The starting design is a nanobody directed at BolA, a protein from Hexapoda.

Target sequence: MATRVLRIRTLMQGPLSASHVDIINESHMHGVPPDSETHLKVVVVSPQFDGLSLLKRHQKVQELLKEELESGLHALSIIAKTEAEWAKMSGPVDPSPKCMGGFGK

Starting nanobody: EVQLVESGGGVVQPGGSLRLSCVASRISYSRYIMAWYRQTPGNQRDWLATITRKGSEFYADSVKGRFTVSRDNAKNTVYLQMNSLRPEDTALYYCRDLLNDYWGQGTLVTVSS

The predicted pose of the binder on its target:
Amino acid sequence: MATRVLRIRTLMQGPLSASHVDIINESHMHGVPPDSETHLKVVVVSPQFDGLSLLKRHQKVQELLKEELESGLHALSIIAKTEAEWAKMSGPVDPSPKCMGGFGK
Amino acid sequence: EVQLVESGGGVVQPGGSLRLSCVASRISYSRYIMAWYRQTPGNQRDWLATITRKGSEFYADSVKGRFTVSRDNAKNTVYLQMNSLRPEDTALYYCRDLLNDYWGQGTLVTVSS
């Protein structure tokens, strides 16, 4: 009844107390029906990641999603950020040095 | 038309135990993800524990090792066993259907000498 995307969002927002969740269905890129929910990227921002290594953050997310991984989620890509890290990516500082002189090099 | 009814709250001394129940009246298995929350006056509701339909359990760090969530699908009931209770566990306890965003009315737990 509930979609995999809805179940994942719910687990990020509840148990992880996530302040931002974006779930991108990438299944269309893998030779399956585009709505199959078999290949997902999860972007999650949570205060529960404070002080955790990237590995520990990914482990927290993967543990919450173990039933999905056992039942048809074939590929899971995780972007797990703290609120402080997320704020820096969206902050008022001009994000592109190329806009200020091409430092992108 | 969905009702979640918590029960089992009461007054208990520090170190004591209580078991809370949450009965769902009209939902036959649309409850994939059930959770317990608590709220103290002036604060947001804090997540405590989650149990999935398949029985996976997740806990907030503040209650891990003291609280256990379980379910009895035949009775449409979710339980929260609370052990080693502390005064800071005093709160109104809610169950929630996370997917459908239904809340119960709450059951009060008071831990005091």

Numbering runs sequentially along each chain, not by an antibody scheme. The nanobody sits mainly against helices. Its Ile33 (CDR1), Leu98 and Leu99 (CDR3) cluster around target Thr10, while framework Trp47 covers target Pro15. In CDR2, Thr52 and Ser56 hydrogen-bond to target Glu67.

All structures and outcomes here are computed predictions about the interface, not measurements. Each mutant is made from and compared with the template, the best design so far, which changes only where stated.

## Mutant 1

Problem: Does F58E help or hurt?

Solution: It is predicted to hurt badly. CDR2's Phe58 rests against target Glu63 and Leu64, whereas the mutant finds no reliable placement. Glutamate probably covers the leucine poorly and repels Glu63.

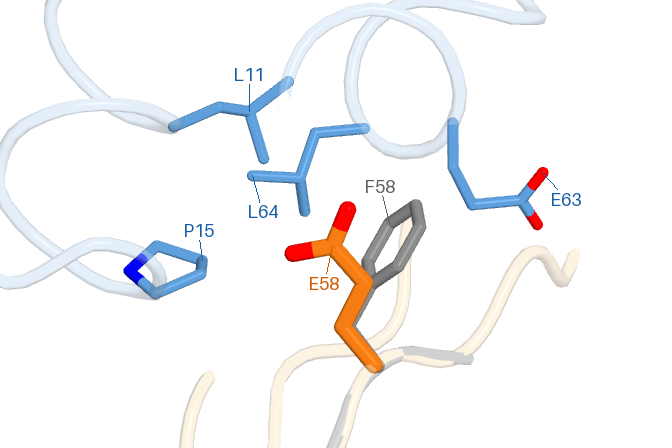
F58E overlaid on the template's pose near target Glu63 and Leu64, with the old side chain gray, the new orange and target residues blue. Dashes in these pictures mark polar contacts in a single prediction; a bond that most other predictions lack is treated as absent in the text.

## Mutant 2

Problem: Is S30H/K54Y a stronger binder, weaker, or unchanged?

Solution: Much weaker, by prediction. Ser30 in CDR1 has no steady contact, while CDR2's Lys54 touches target Glu67. The mutant docks uncertainly, and neither replacement can be blamed separately.

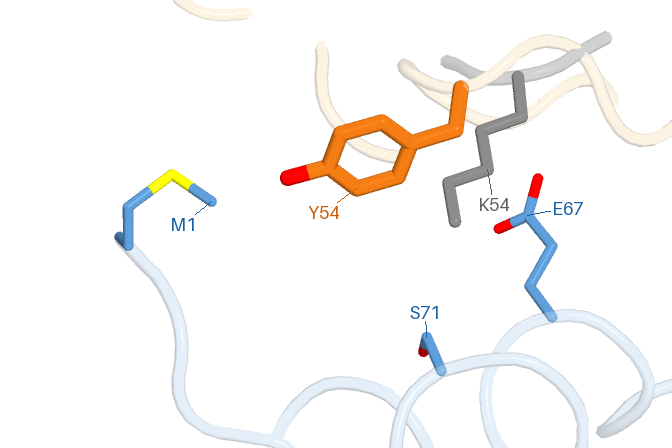
K54Y with target Met1, Glu67 and Ser71.

## Mutant 3

Problem: Does K54N compromise recognition?

Solution: Yes, severely in the model. No dependable arrangement emerges. Lysine's length and positive charge, which asparagine lacks, may suit the acidic target Glu67.

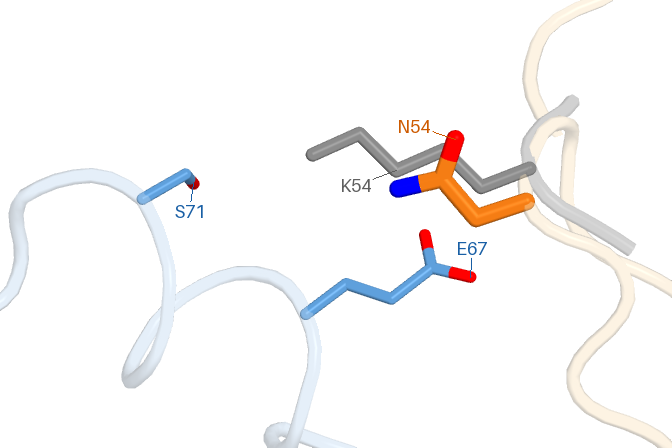
K54N with target Glu67 and Ser71.

## Mutant 4

Problem: Is L98T likely to hurt the interaction?

Solution: No, it is predicted to help greatly. Leu98 touches target Thr10, while the smaller Thr98 meets target Ala2, Leu6 and Arg7. Nanobody Arg31 gains target Met1 and nanobody Arg53 approaches target Arg7 despite their like charges, while Leu99 releases target Leu6 and Thr10. The benefit may come from this wider resettling. The mutant becomes the template.

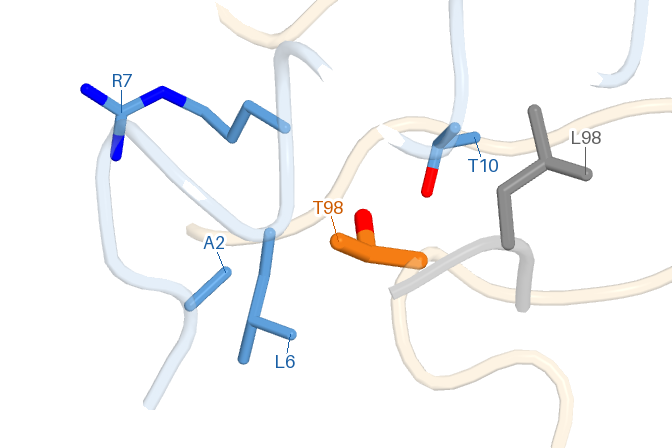
L98T with target Ala2, Leu6, Arg7 and Thr10, the old binder overlaid on the new pose.

## Mutant 5

Problem: Does I33V/K54S help or hurt?

Solution: The model says it hurts badly. Ile33 lies against target Arg7, Thr10 and Leu11, and Lys54 makes a backbone hydrogen bond with target Glu67. Both side chains shorten and docking becomes unreliable; either replacement could be responsible.

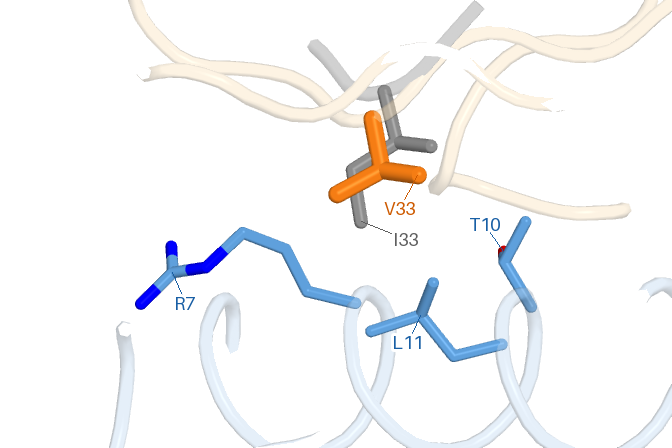
I33V with target Arg7, Thr10 and Leu11.

## Mutant 6

Problem: Is I33S/R53Q stronger, weaker, or unchanged?

Solution: It is computed to be much weaker, with no settled placement. Serine removes nonpolar bulk beside target Leu11, and glutamine cannot reproduce the salt bridge from CDR2's Arg53 to target Glu68. Both losses may matter.

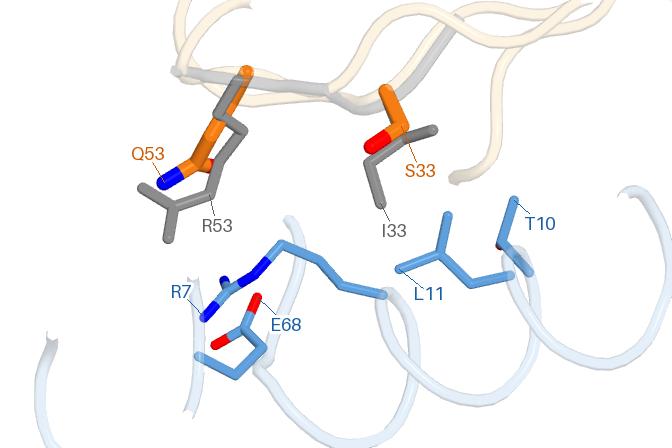
I33S/R53Q overlaid on the template's pose near target Arg7, Leu11 and Glu68.

## Mutant 7

Problem: Does I33A compromise recognition?

Solution: Yes, the predicted damage is large, and the complex is poorly defined. Alanine is probably too small to fill Ile33's space against target Arg7, Thr10 and Leu11.

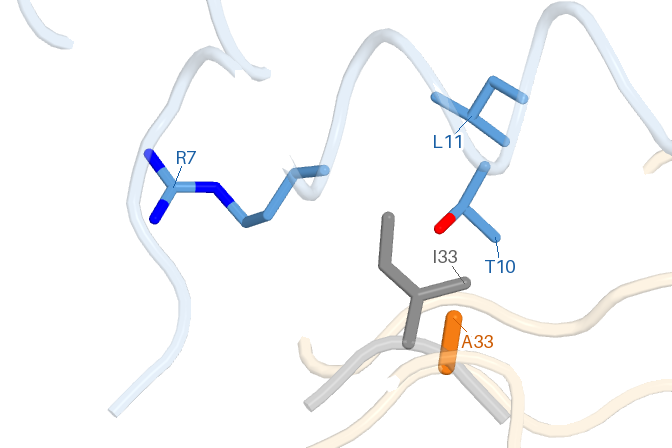
I33A with target Arg7, Thr10 and Leu11.

## Mutant 8

Problem: Is R53T likely to hurt the interaction?

Solution: Yes, a large loss is predicted. Threonine removes a positive charge beside target Arg7, yet docking becomes doubtful. Arg53's salt bridge to target Glu68 may outweigh that repulsion.

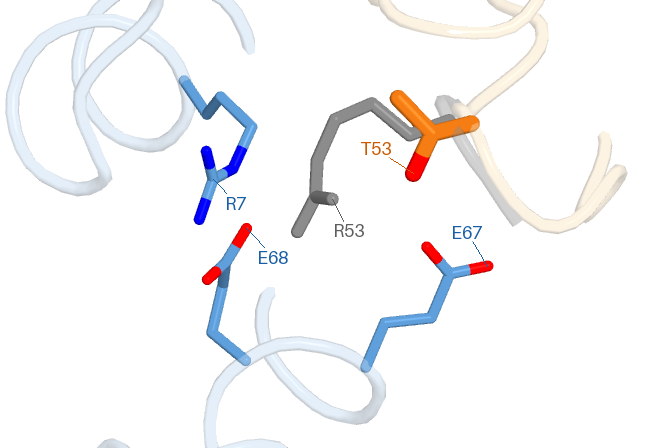
R53T with target Arg7, Glu67 and Glu68.

## Mutant 9

Problem: Does T52H help or hurt?

Solution: It hurts in the model. Thr52 hydrogen-bonds to target Glu67, but His52 bonds to the backbone of target Gln13 and touches target Ser17. The nanobody shifts, and its CDR1 loses contacts with target Met1 and Thr10. The ring may be too bulky for threonine's site.

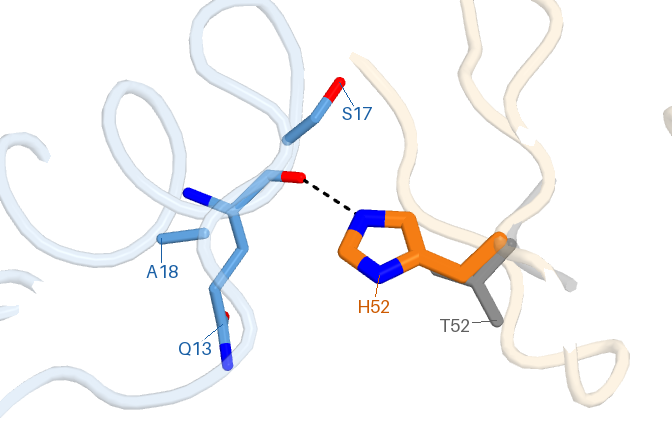
T52H with target Gln13, Ser17 and Ala18, the old binder overlaid on the new pose.

## Mutant 10

Problem: Is F58I/T98R stronger, weaker, or unchanged?

Solution: Much weaker, by prediction, without a trustworthy placement. In this template Phe58 covers target Leu11, Pro15 and Leu64, and Thr98 adjoins target Arg7. Losing the ring, adding a like charge, or both could explain it.

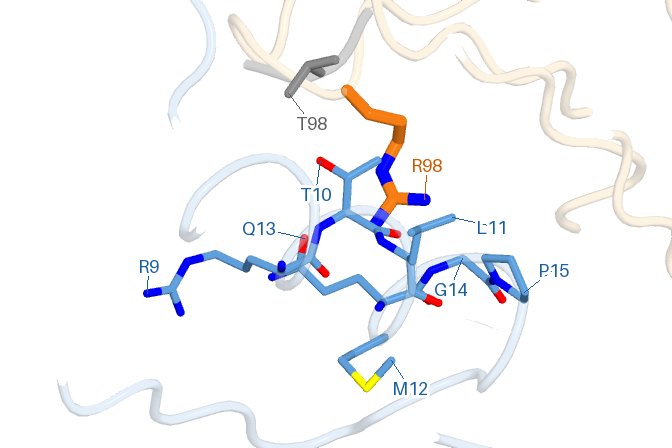
T98R overlaid on the template's pose near target Arg9, Thr10 and Gln13.

## Mutant 11

Problem: Does R53D compromise recognition?

Solution: Yes, severely in the model. Asp53 forms a salt bridge with target Arg7 and a hydrogen bond to target Ala2's backbone. However, the bridge to target Glu68 disappears, Thr52 loses its bond to target Glu67, and Ile33 leaves target Leu11. The new pairing apparently cannot repay these losses.

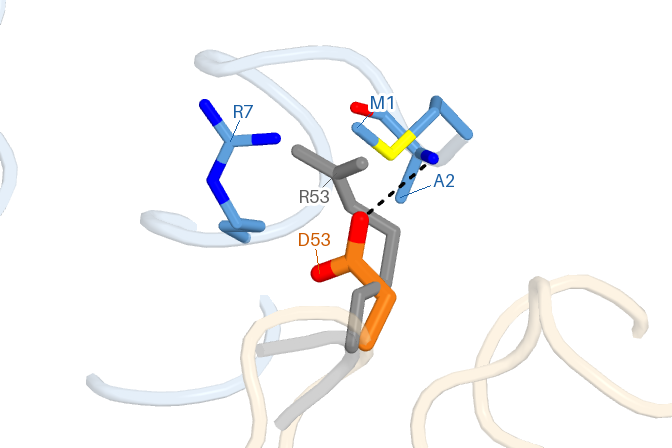
R53D with target Met1, Ala2 and Arg7, the old binder overlaid on the new pose.

## Mutant 12

Problem: Is R31M/T98W likely to hurt the interaction?

Solution: Yes, it is expected to hurt greatly. CDR1's Arg31 touches target Met1, and Thr98 fits against target Ala2, Leu6 and Arg7. The mutant docks unreliably; tryptophan may crowd that spot, but its effect is not isolated.

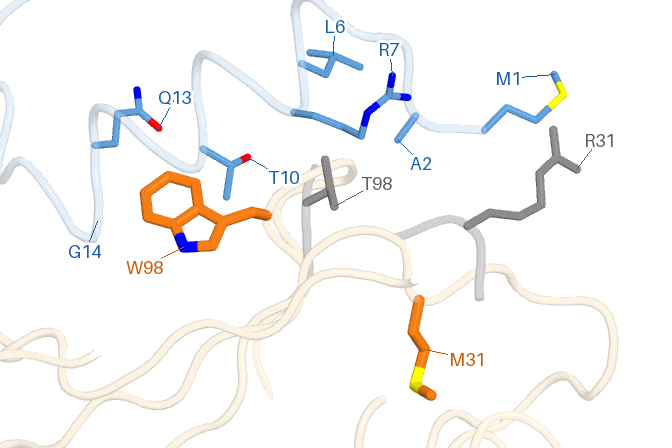
R31M/T98W overlaid on the template's pose near target Met1, Leu6 and Arg7.

## Mutant 13

Problem: Does Y32E help or hurt?

Solution: It helps in the model. CDR1's Tyr32 touches target Met1 and Ala2, hydrogen-bonding to Met1's backbone. Glu32 stays against both but trades that bond for a salt bridge with target Arg7. Nanobody Arg53 withdraws from Arg7, and Thr98 gains a hydrogen bond to target Thr10. Better charge matching plausibly contributes. The mutant becomes the template.

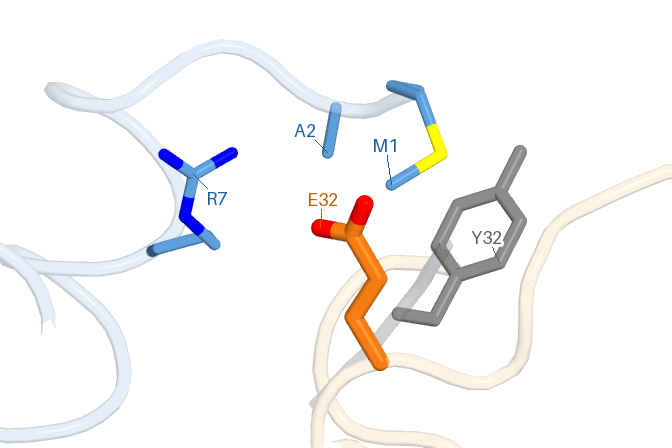
Y32E with target Met1, Ala2 and Arg7.

## Mutant 14

Problem: Is I33F stronger, weaker, or unchanged?

Solution: It is computed to be much weaker. Phe33 retains isoleucine's contacts with target Arg7, Thr10 and Leu11, but Thr98 loses target Thr10, hydrogen bond included, and Leu99 loses target Arg7. The larger ring may displace this version of CDR3.

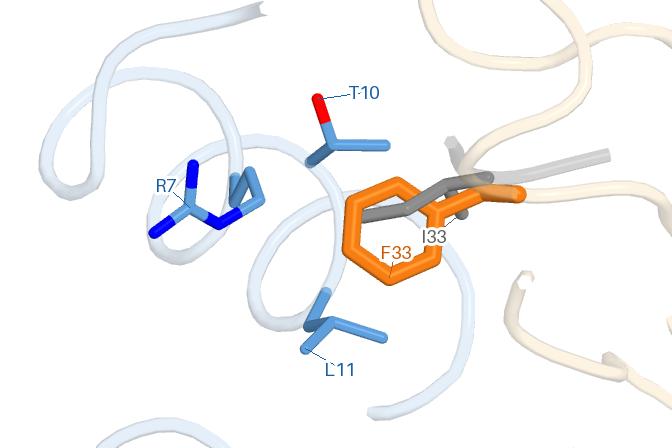
I33F with target Arg7, Thr10 and Leu11.

## Mutant 15

Problem: Does I33W compromise recognition?

Solution: Yes, the predicted loss is large, and no convincing complex forms. Tryptophan probably overfills the space beside target Arg7, Thr10 and Leu11.

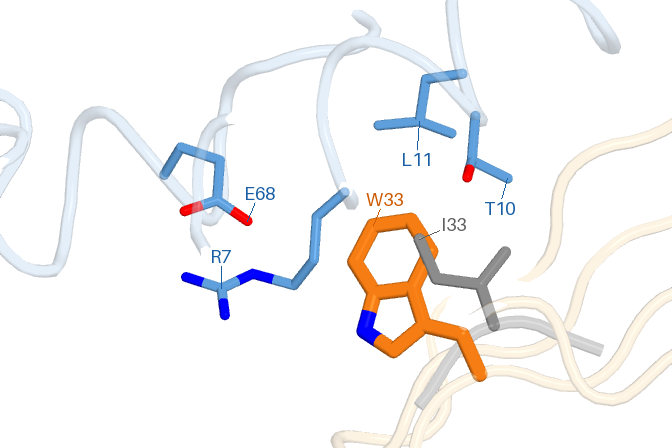
I33W with target Arg7, Thr10, Leu11 and Glu68.

## Mutant 16

Problem: Is S30N likely to hurt the interaction?

Solution: No, predicted binding stays about the same. Ser30 has no steady partner and Asn30 only grazes target Met1, suggesting a peripheral position. The template keeps serine.

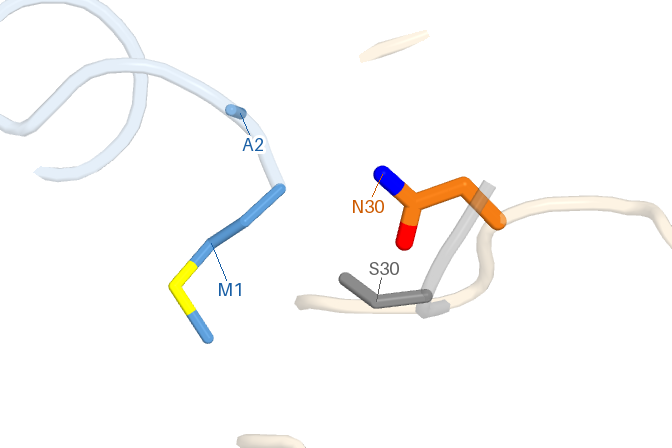
S30N with target Met1 and Ala2.

## Mutant 17

Problem: Does I33F/T98L help or hurt?

Solution: It helps in the model. Phe33 still meets target Arg7, Thr10 and Leu11. Thr98's bond to target Thr10 goes, and Leu98 instead rests on target Pro15. Nanobody Phe58 trades target Leu11 for Glu63 and Lys66. Since I33F alone fares badly on the same template, leucine seems to accommodate the ring, though T98L is untested alone here. The mutant becomes the template.

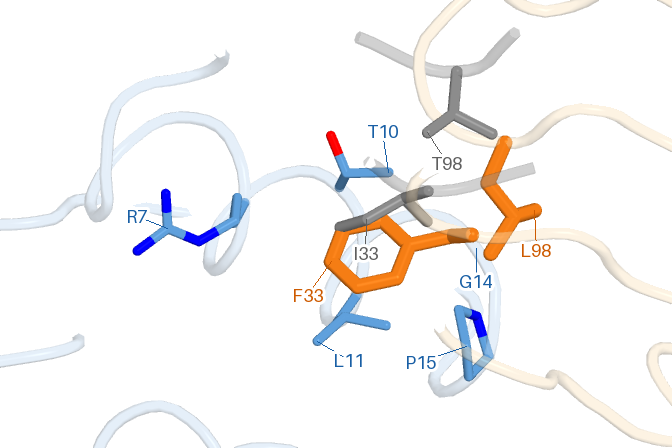
I33F/T98L with target Arg7, Thr10, Leu11 and Pro15.

## Mutant 18

Problem: Is L98E/L99G stronger, weaker, or unchanged?

Solution: Weaker, by prediction. Leu98 covers target Pro15, and Leu99 covers target Ala2, Leu6 and Thr10. Glu98 merely brushes target Thr10, Gly14 and Pro15, and Gly99 only skims Thr10. Lost nonpolar contact is the likely cost, though each replacement's share is unknown.

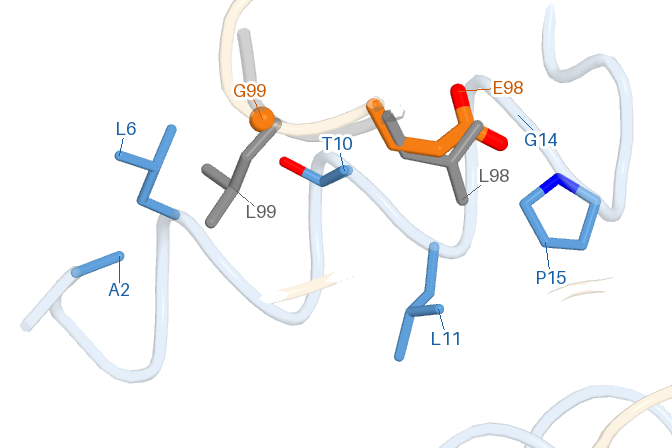
L98E/L99G with target Ala2, Leu6, Thr10 and Pro15.

## What the target wants

The best design is mutant 17, which carries Y32E/I33F relative to the start, with leucine restored at position 98. Its predicted binding is far better than the start's, and its interface is confidently modelled.

Final nanobody: EVQLVESGGGVVQPGGSLRLSCVASRISYSREFMAWYRQTPGNQRDWLATITRKGSEFYADSVKGRFTVSRDNAKNTVYLQMNSLRPEDTALYYCRDLLNDYWGQGTLVTVSS

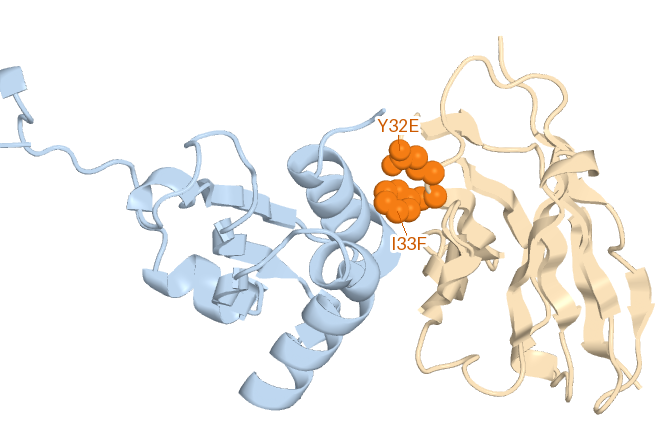
The final complex, with the target pale blue, the binder pale orange and side chains differing from the start as orange spheres.

The predictions favor nonpolar cover for target Leu6, Thr10, Leu11 and Pro15, supplied by nanobody positions 33, 47, 98 and 99. Positions 33 and 98 are best chosen together: isoleucine works with threonine, and phenylalanine with leucine. Glutamate is favored at 32, although its bridge to target Arg7 is not among the final design's contacts.

On the target's other helix, the predictions favor small hydroxyl side chains at nanobody positions 52 and 56 and lysine at 54, all facing Glu67, with an aromatic ring at 58 against Leu64. Arg53 is also worth keeping.

They disfavor alanine or tryptophan at 33, histidine at 52, acids at 53 or 58, and stripping both leucines from CDR3.